The target was the plasmid maintenance system killer protein from Weissella.

Target sequence: MKVSGNTTKLTKILMDERKLLVRFGTVIATKIRTRIWEMEQAENLYQLSQYPPAGLHELKGKYAGLFAVNLTGNWRLIIRGYDESGNSSTQLDAVRSVAVIEVIDYH

Starting minibinder sequence: SKEEEEADWKFIAELGQQKFKKFKEFLKDDNLNAEDFELLFDALEAYKESARKQKNPKYKKIMLANAKILEKLLKKKYAEWKDKNQ

Co-folded model of the target and the binder:
């Protein structure tokens, strides 16, 4: 799938290893790159959902319509899925691209 | 538990050390652009905030000292870059 950030600024950080390392440190940055690569190899989010280490989970409440992907510990990659028409979608098999919304630490 | 909380703050401090090292490595590049400096100033502010929120007094002292080092290095590098690109 195509993977980007939800802003141009975040996309540039996610696509540049040096920027990612400075922003998040080695452990978190390495996990982010691994999760992005896994999403890039997947045809849709259904394929990613079959990979337990990613821990793909649909969110609710104020984060309705988003997913969480595991990084390490309490750290999560928050993503939005889009179908081939460019519409936001939570139908795992319909998702063809992903926007990273944020990287968070859930304490 | 206290053990879990202490482990979490230790992990945050370890991430801080990784960021500190990578920040200094990034500053060694002689071909930084305006976007790189924007990133570095944003990363410095995020690092300072992490240091302020640190609950372990020993790690907090180290992280605050490291934030001051990064700020001095970044401001010096930025001033040099501005003179070079005026």
């Amino acid at each position: 799938m195509k993977v980007s950030g939800n802003t141009t600024k975040l996309t540039k950080i996610l696509m540049d290893e040096r920027k990612l390392l400075v922003r998040f440190g080695t452990v978190i940055a390495t996990k982010i790159r691994t999760r992005i690569w896994e999403m890039e190899q997947a045809e849709n989010l259904y394929q990613l959902s079959q990979y337990p280490p990613a821990g793909l989970h649909e969110l609710k409440g104020k984060y309705a319509g988003l997913f969480a992907v595991n990084l390490t510990g309490n750290w999560r990659l928050i993503i939005r899925g889009y179908d081939e028409s460019g519409n936001s979608s939570t139908q795992l098999d319909a998702v063809r691209s992903v926007a990273v919304i944020e990287v968070i630490d859930y304490h | 538990s206290k053990e879990e909380e202490e482990a979490d703050w230790k992990f945050i401090a370890e991430l801080g050390q990784q960021k500190f090292k990578k920040f200094k490595e990034f500053l060694k590049d002689d071909n930084l652009n305006a976007e790189d400096f924007e990133l570095l100033f944003d990363a410095l502010e995020a690092y300072k905030e992490s240091a302020r929120k640190q609950k372990n007094p020993k790690y907090k002292k180290i992280m605050l000292a490291n934030a001051k080092i990064l700020e001095k290095l970044l401001k010096k590098k930025y001033a040099e870059w501005k003179d070079k690109n005026q």

All structures and binding effects described here were computed, not measured.

The first candidate, p.Phe26Leu, was far inferior to the starting design by the score. In helix 1 of the binder, Phe26 had rested against target Arg18, Lys19 and Val22, whereas the leucine variant could not be placed reliably on the target. A broad ring probably covered the valine and the aliphatic stems of the basic residues better than leucine could. The starting design remained the parent, the best design so far and the basis for the next replacement.

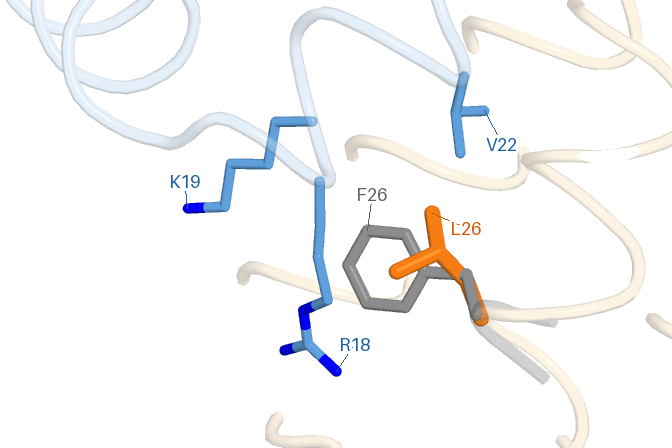
The p.Phe26Leu variant is overlaid on the parent's pose, with the old side chain in gray, the new one in orange, and target Arg18, Lys19 and Val22 in blue. Each close-up shows one of several predicted models, with close polar atoms joined by dashes; only those that persist from model to model count as bonds in the text.

For p.Phe41Arg, in helix 2, the predicted effect was positive. Neither side chain made a persistent contact with the target, and binder Asp8 lost its packing against target His107, so the contacts did not explain the gain. This candidate became the parent.

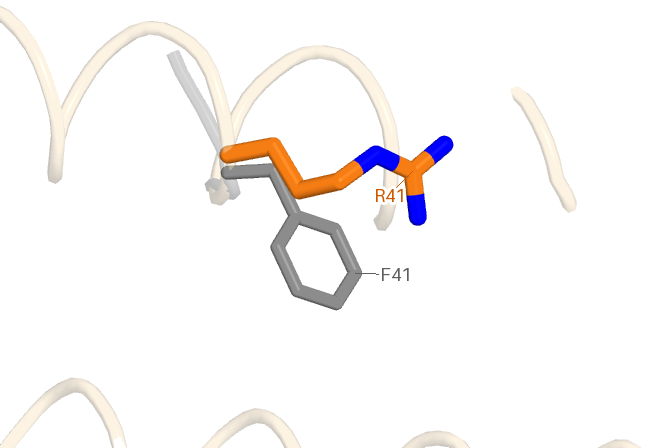
The p.Phe41Arg replacement is shown with no target residue near enough to be drawn.

The replacement p.Glu38Trp underperformed the parent in silico and was dropped. Glu38, in helix 2, had formed a salt bridge with target Lys9; tryptophan merely lay against that lysine, while binder Asp8 regained contact with target His107. A bulky indole may have been poorly suited to this charged part of the surface.

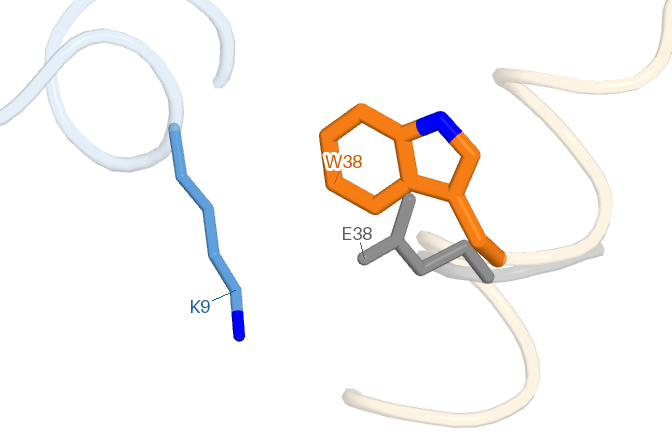
The p.Glu38Trp replacement is shown beside target Lys9.

In helix 1, p.Leu15Phe was computed to be strongly unfavorable. Leu15 had nestled against target Ile28 and Trp75, and with phenylalanine no dependable model of the complex emerged. Because both side chains are hydrophobic, the likely difficulty was the size or shape of the rigid ring. Leucine was retained.

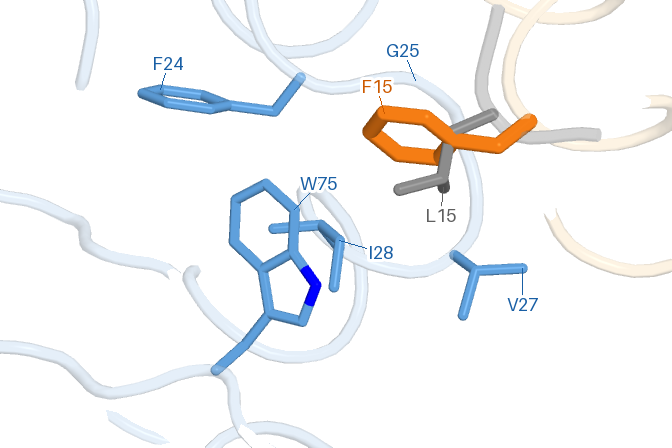
The p.Leu15Phe variant is overlaid on the parent's pose near target Phe24, Gly25, Val27, Ile28 and Trp75.

At the same position, p.Leu15Ser had a large negative predicted effect and was set aside. Serine formed a hydrogen bond to the backbone of target Phe24 but gave up the packing against Ile28 and Trp75. A small polar group apparently could not compensate for the nonpolar surface that leucine had buried.

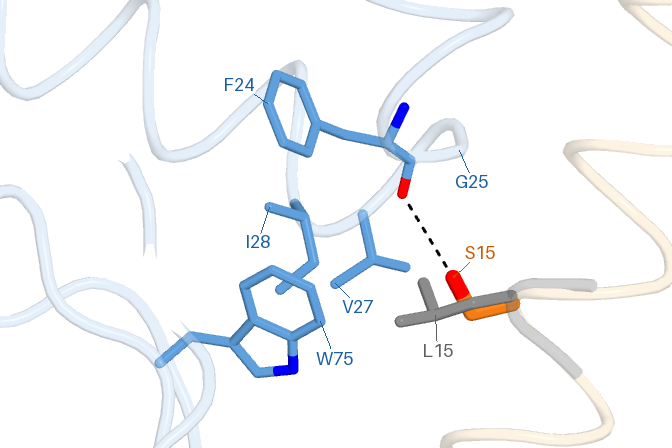
The p.Leu15Ser replacement is shown among target Phe24, Gly25, Val27, Ile28 and Trp75.

The candidate p.Lys19Asp underperformed by a wide margin in silico. The binder's Lys19, in helix 1, had lain along target Arg23 and Phe24. Aspartate instead touched Gly25 and hydrogen-bonded to Thr26, including its backbone, and the binder shifted on the target. New contacts arose elsewhere, but binder Phe11 lost target Val27 and Ile28, and binder Asp8 lost a hydrogen bond to target Asn74. The long lysine stem may have helped hold the helix in register, and the parent kept it.

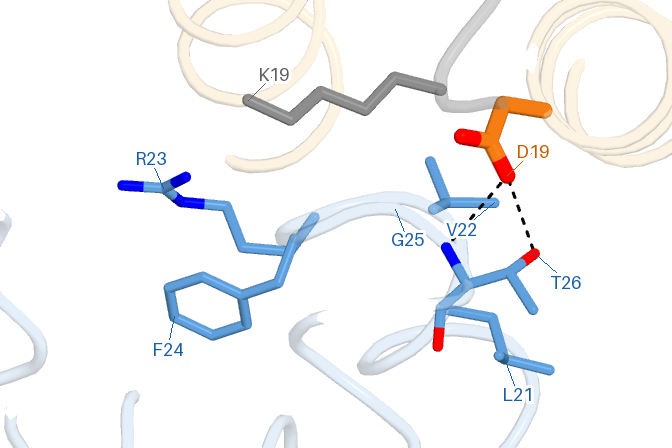
The p.Lys19Asp replacement is shown along the target stretch from Leu21 to Thr26.

With p.Leu15Asp, the design was far inferior by the score, and the parent stood. Aspartate exchanged leucine's contacts with target Ile28 and Trp75 for packing against Val27 and hydrogen bonds to the backbone of Thr26 and Val27. Binder Gln18 lost its own bonds to that backbone, so the new polar contacts seemed to displace existing ones. Taken together, the variants at position 15 suggested a need for a nonpolar side chain of about leucine's size.

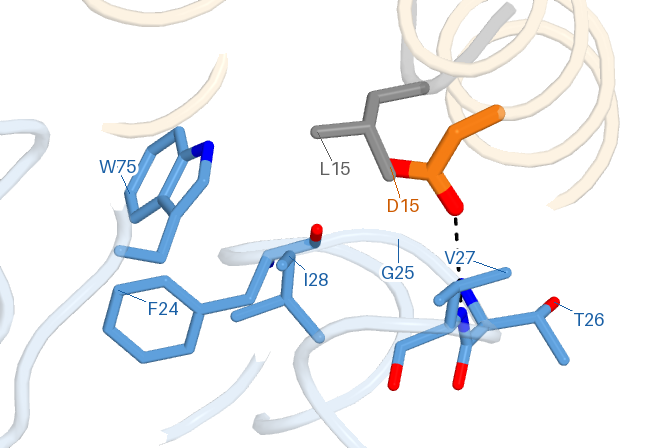
The p.Leu15Asp replacement is shown with target Phe24 through Ile28 and Trp75.

The replacement p.Asp8Tyr, early in helix 1, was computed to be favorable. Where aspartate had hydrogen-bonded to target Asn74, tyrosine bonded to Asp105 and packed against both Asp105 and His107. Binder Glu5 also gained a hydrogen bond to His107. Tyrosine plausibly suited this end of the target by offering reach, a packing surface and a hydrogen-bond donor, while removing a negative charge near Asp105. It was carried forward in the new parent.

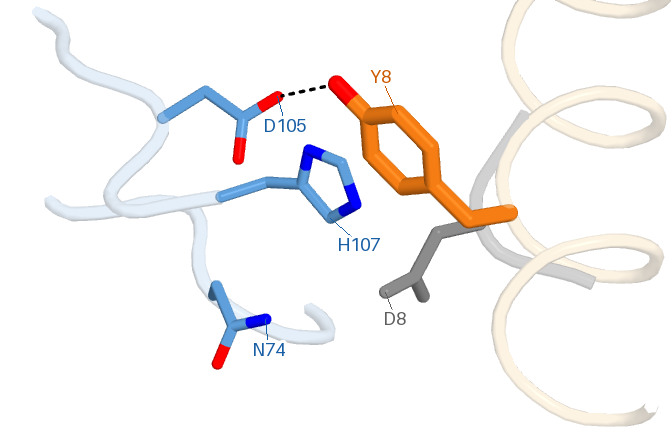
The p.Asp8Tyr replacement is shown with target Asn74, Asp105 and His107.

In helix 2, p.Leu39Phe outperformed the parent in silico. Leucine had contacted target Ile13 and Lys19; phenylalanine preserved those contacts and extended to Val22 and Arg23, while binder Ala46 also came against Arg23. The larger ring appeared to fill space that leucine had left open along the target's helical surface. This candidate became the parent, with Arg41 and Tyr8 still in place.

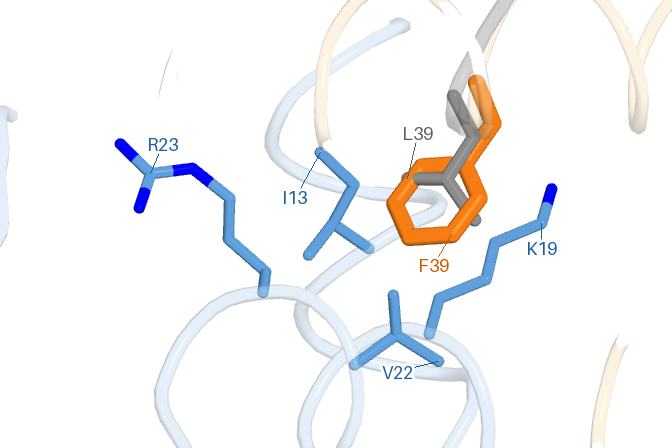
The p.Leu39Phe replacement is shown against target Ile13, Lys19, Val22 and Arg23.

For p.Asp36Leu, also in helix 2, the predicted effect was strongly negative. Asp36 had only grazed target Lys19, yet the leucine variant yielded no trustworthy binding arrangement. So marginal a contact did not account for the loss, although the carboxylate might have complemented the nearby basic residues or supported the binder's own fold. Aspartate stayed.

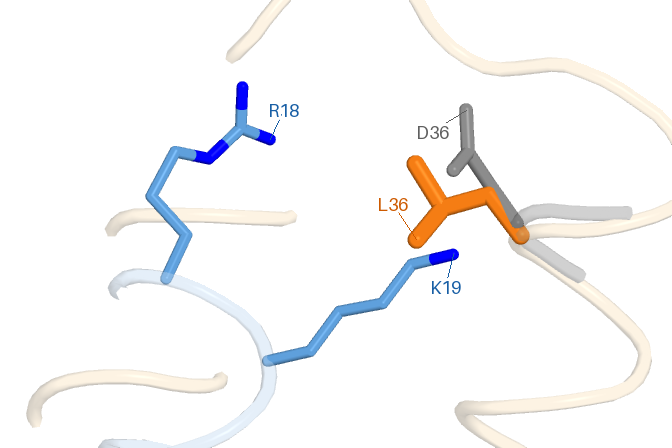
The p.Asp36Leu variant is overlaid on the parent's pose near target Arg18 and Lys19.

The candidate p.Glu38Ala was level with the parent by the score and was not adopted. Alanine gave up the salt bridge to target Lys9 and made no lasting contact in its place. The bridge thus seemed dispensable, perhaps because binder Asp42 also paired with Lys9. By inference, the earlier penalty for tryptophan here owed more to its bulk than to the missing charge.

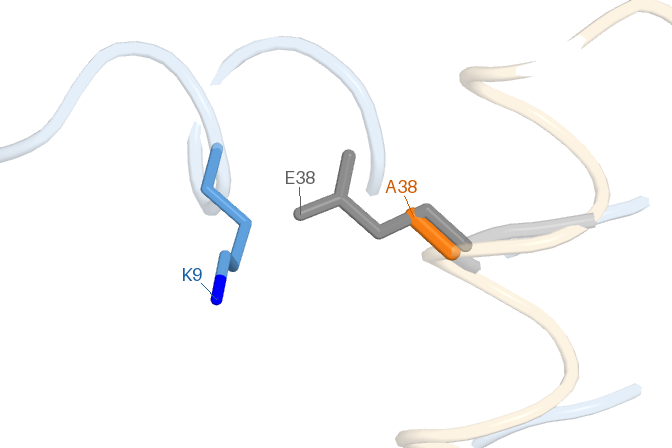
The p.Glu38Ala replacement is shown beside target Lys9.

Back in helix 1, p.Tyr8Arg was computed to be about neutral. Arginine packed against target Asp105 and His107 as tyrosine had, with a salt bridge to Asp105 in place of the hydrogen bond. Binder Phe11 gained target Thr72 and Trp75, but binder Glu5 and Trp9 lost target His107, and binder Phe39 lost target Arg23. These changes may have offset each other, with either long donor side chain serving the site. Tyrosine remained.

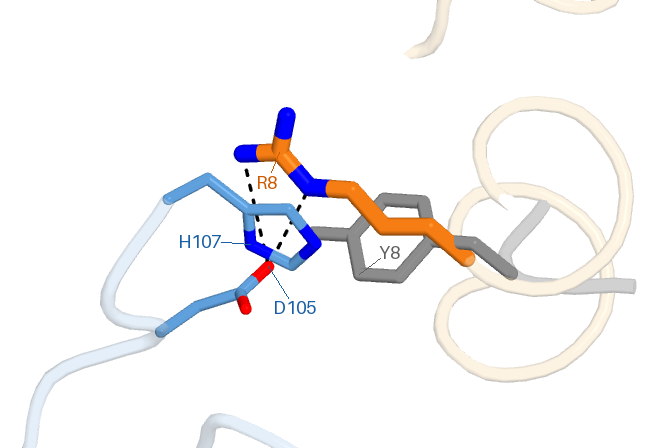
The p.Tyr8Arg replacement is shown with target Asp105 and His107.

The replacement p.Ala46Tyr performed much like the parent in silico. At this helix 2 position, both alanine and tyrosine leaned on target Arg23. The ring found no additional partner, which may be why its extra surface brought no benefit, and it was not carried forward.

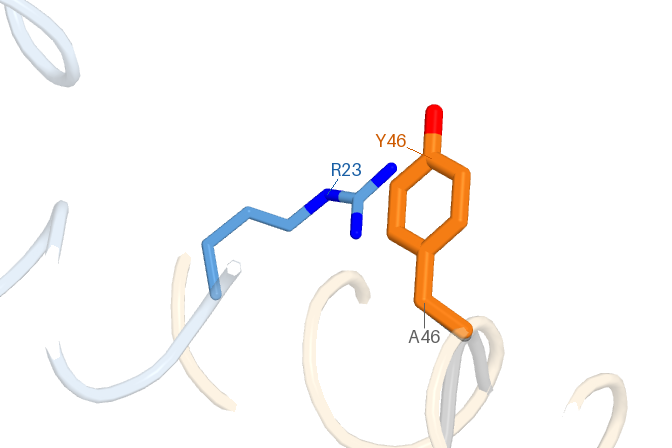
The p.Ala46Tyr replacement is shown next to target Arg23.

For p.Lys22Thr, in helix 1, the predicted effect was negligible. Threonine maintained lysine's packing against target Leu21 and Val22 and added a hydrogen bond to the Leu21 backbone. Such a bond replaces bonds to water, so its net value may have been small. The parent was unchanged.

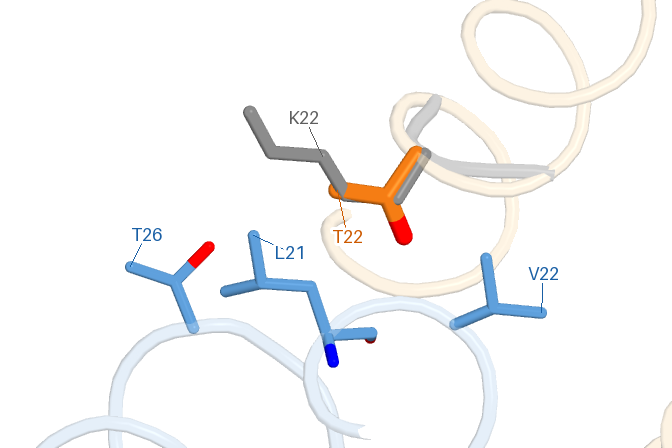
The p.Lys22Thr replacement is shown with target Leu21, Val22 and Thr26.

With p.Asp42Glu, in helix 2, the design was comparable to the parent by the score. The longer side chain preserved the salt bridge to target Lys9 and added some packing against it. A flexible lysine could presumably meet a carboxylate at either distance, and aspartate was kept.

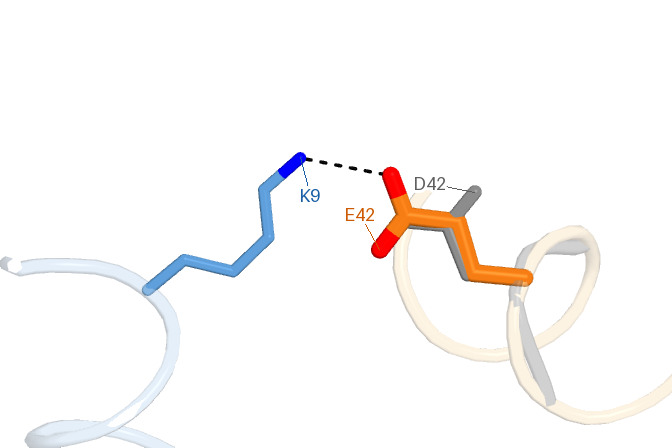
The p.Asp42Glu replacement is shown beside target Lys9.

The candidate p.Phe26Tyr roughly matched the parent in silico and did not replace it. Tyrosine covered target Arg18, Lys19 and Val22 just as phenylalanine had. Set against the large predicted loss with leucine, this suggested that the aromatic ring was the important feature and that an added hydroxyl was tolerated.

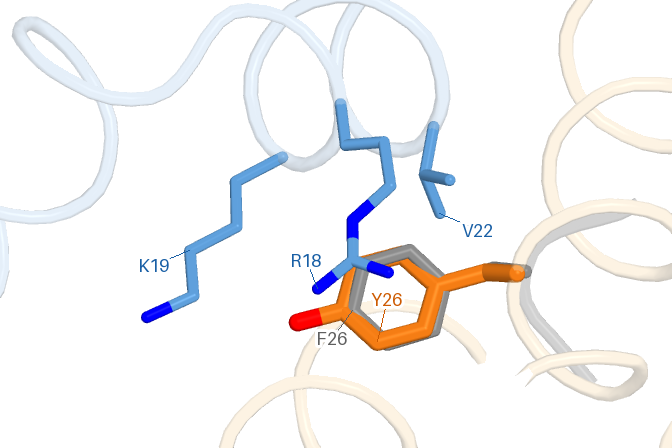
The p.Phe26Tyr replacement is shown against target Arg18, Lys19 and Val22.

The replacement p.Lys22Tyr was computed to be neither favorable nor unfavorable. Tyrosine retained the contacts with target Leu21 and Val22 and hydrogen-bonded to Thr26, while binder Phe39 lost touch with target Arg23. Lysine, threonine and tyrosine all supplied similar packing, so position 22 appeared permissive. Lysine stayed in the parent.

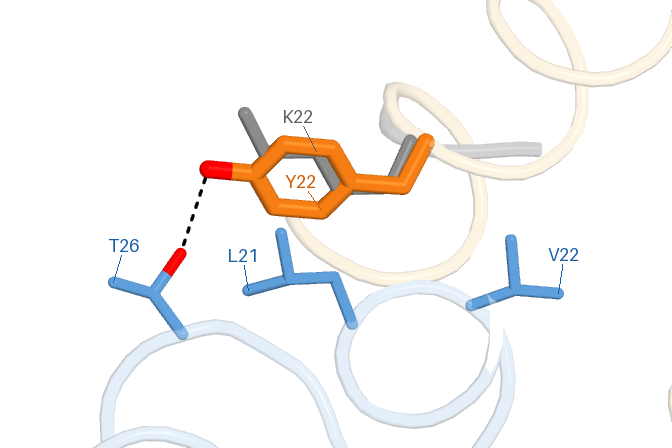
The p.Lys22Tyr replacement is shown with target Leu21, Val22 and Thr26.

In helix 2, p.Ala43Ser had no appreciable predicted effect. Alanine had only brushed target Val22, whereas serine formed a hydrogen bond to Arg23. That arginine no longer sat close to the like charge of binder Lys19, but it also lost contact with binder Ala46. The exchange seemed to be an even one, and alanine was retained.

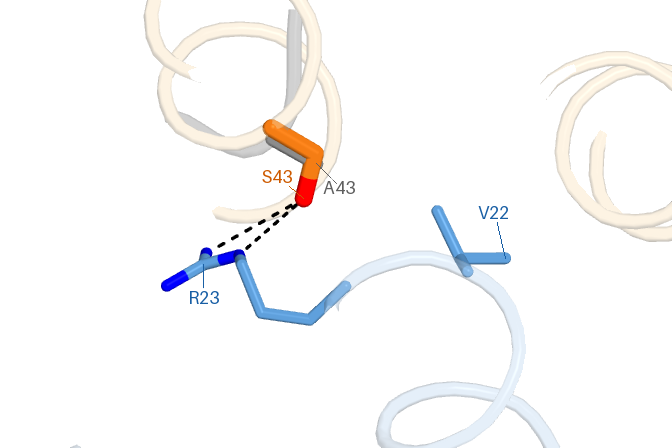
The p.Ala43Ser replacement is shown near target Val22 and Arg23.

The candidate p.Ala46Glu was on a par with the parent by the score and was not taken up. Glutamate kept alanine's contact with target Arg23 and added a salt bridge to it. Ion pairs near solvent often barely repay the cost of desolvating and ordering their side chains, which may have been the case here.

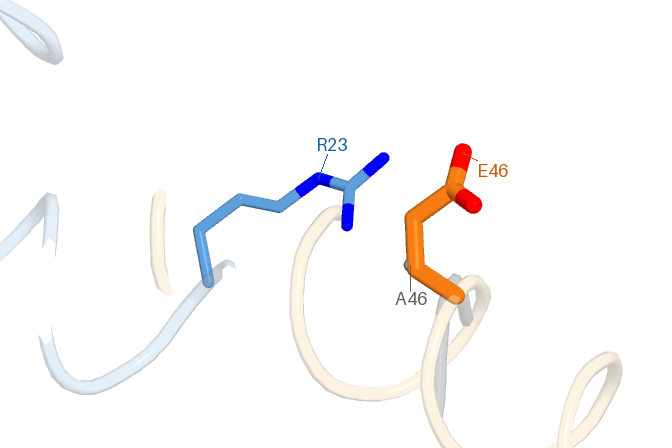
The p.Ala46Glu replacement is shown next to target Arg23.

The best design overall was p.Asp8Tyr/p.Leu39Phe/p.Phe41Arg. It was far superior to the starting design by the score, and its interface was predicted with confidence.

Final sequence: SKEEEEAYWKFIAELGQQKFKKFKEFLKDDNLNAEDFEFLRDALEAYKESARKQKNPKYKKIMLANAKILEKLLKKKYAEWKDKNQ

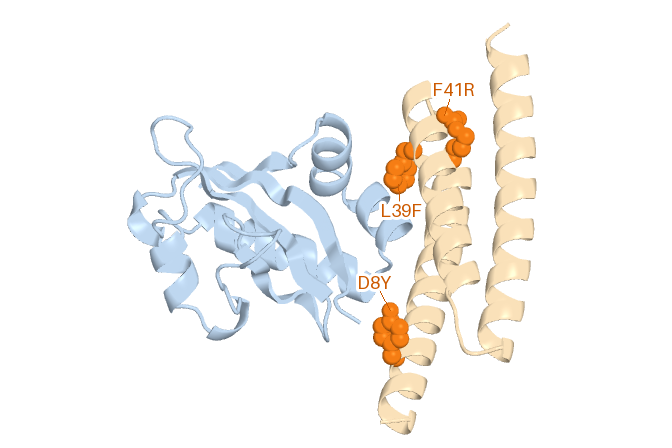
The whole final complex is shown with the target in pale blue, the binder in pale orange and the side chains of p.Asp8Tyr/p.Leu39Phe/p.Phe41Arg as orange spheres.

Against this target, the predictions favored nonpolar side chains matched to each site: leucine at binder position 15 against target Ile28 and Trp75, an aromatic ring at 26 over target Arg18, Lys19 and Val22, and phenylalanine at 39 reaching from target Ile13 to Arg23. They also favored a long hydrogen-bond donor at position 8, tyrosine or arginine, facing target Asp105 and His107, and lysine over aspartate at 19, along target Arg23 and Phe24. Arginine at 41 and aspartate at 36 were preferred for reasons the contacts left unclear.

In the modelled interface, binder Phe11 covered target Val27 and Ile28, and binder Gln18 bonded to the backbone of target Thr26 and Val27, though neither position was varied. The binder's acidic Asp29, Glu35, Glu38 and Asp42 faced the target's basic Lys9, Lys12, Arg18 and Lys19, although Glu38 could give way to alanine. Extra polar contacts at 22, 43 and 46 brought no predicted gain. The changes to avoid, according to the predictions, were phenylalanine or a small polar or acidic residue at 15, aspartate at 19, leucine at 26 or 36, and tryptophan at 38.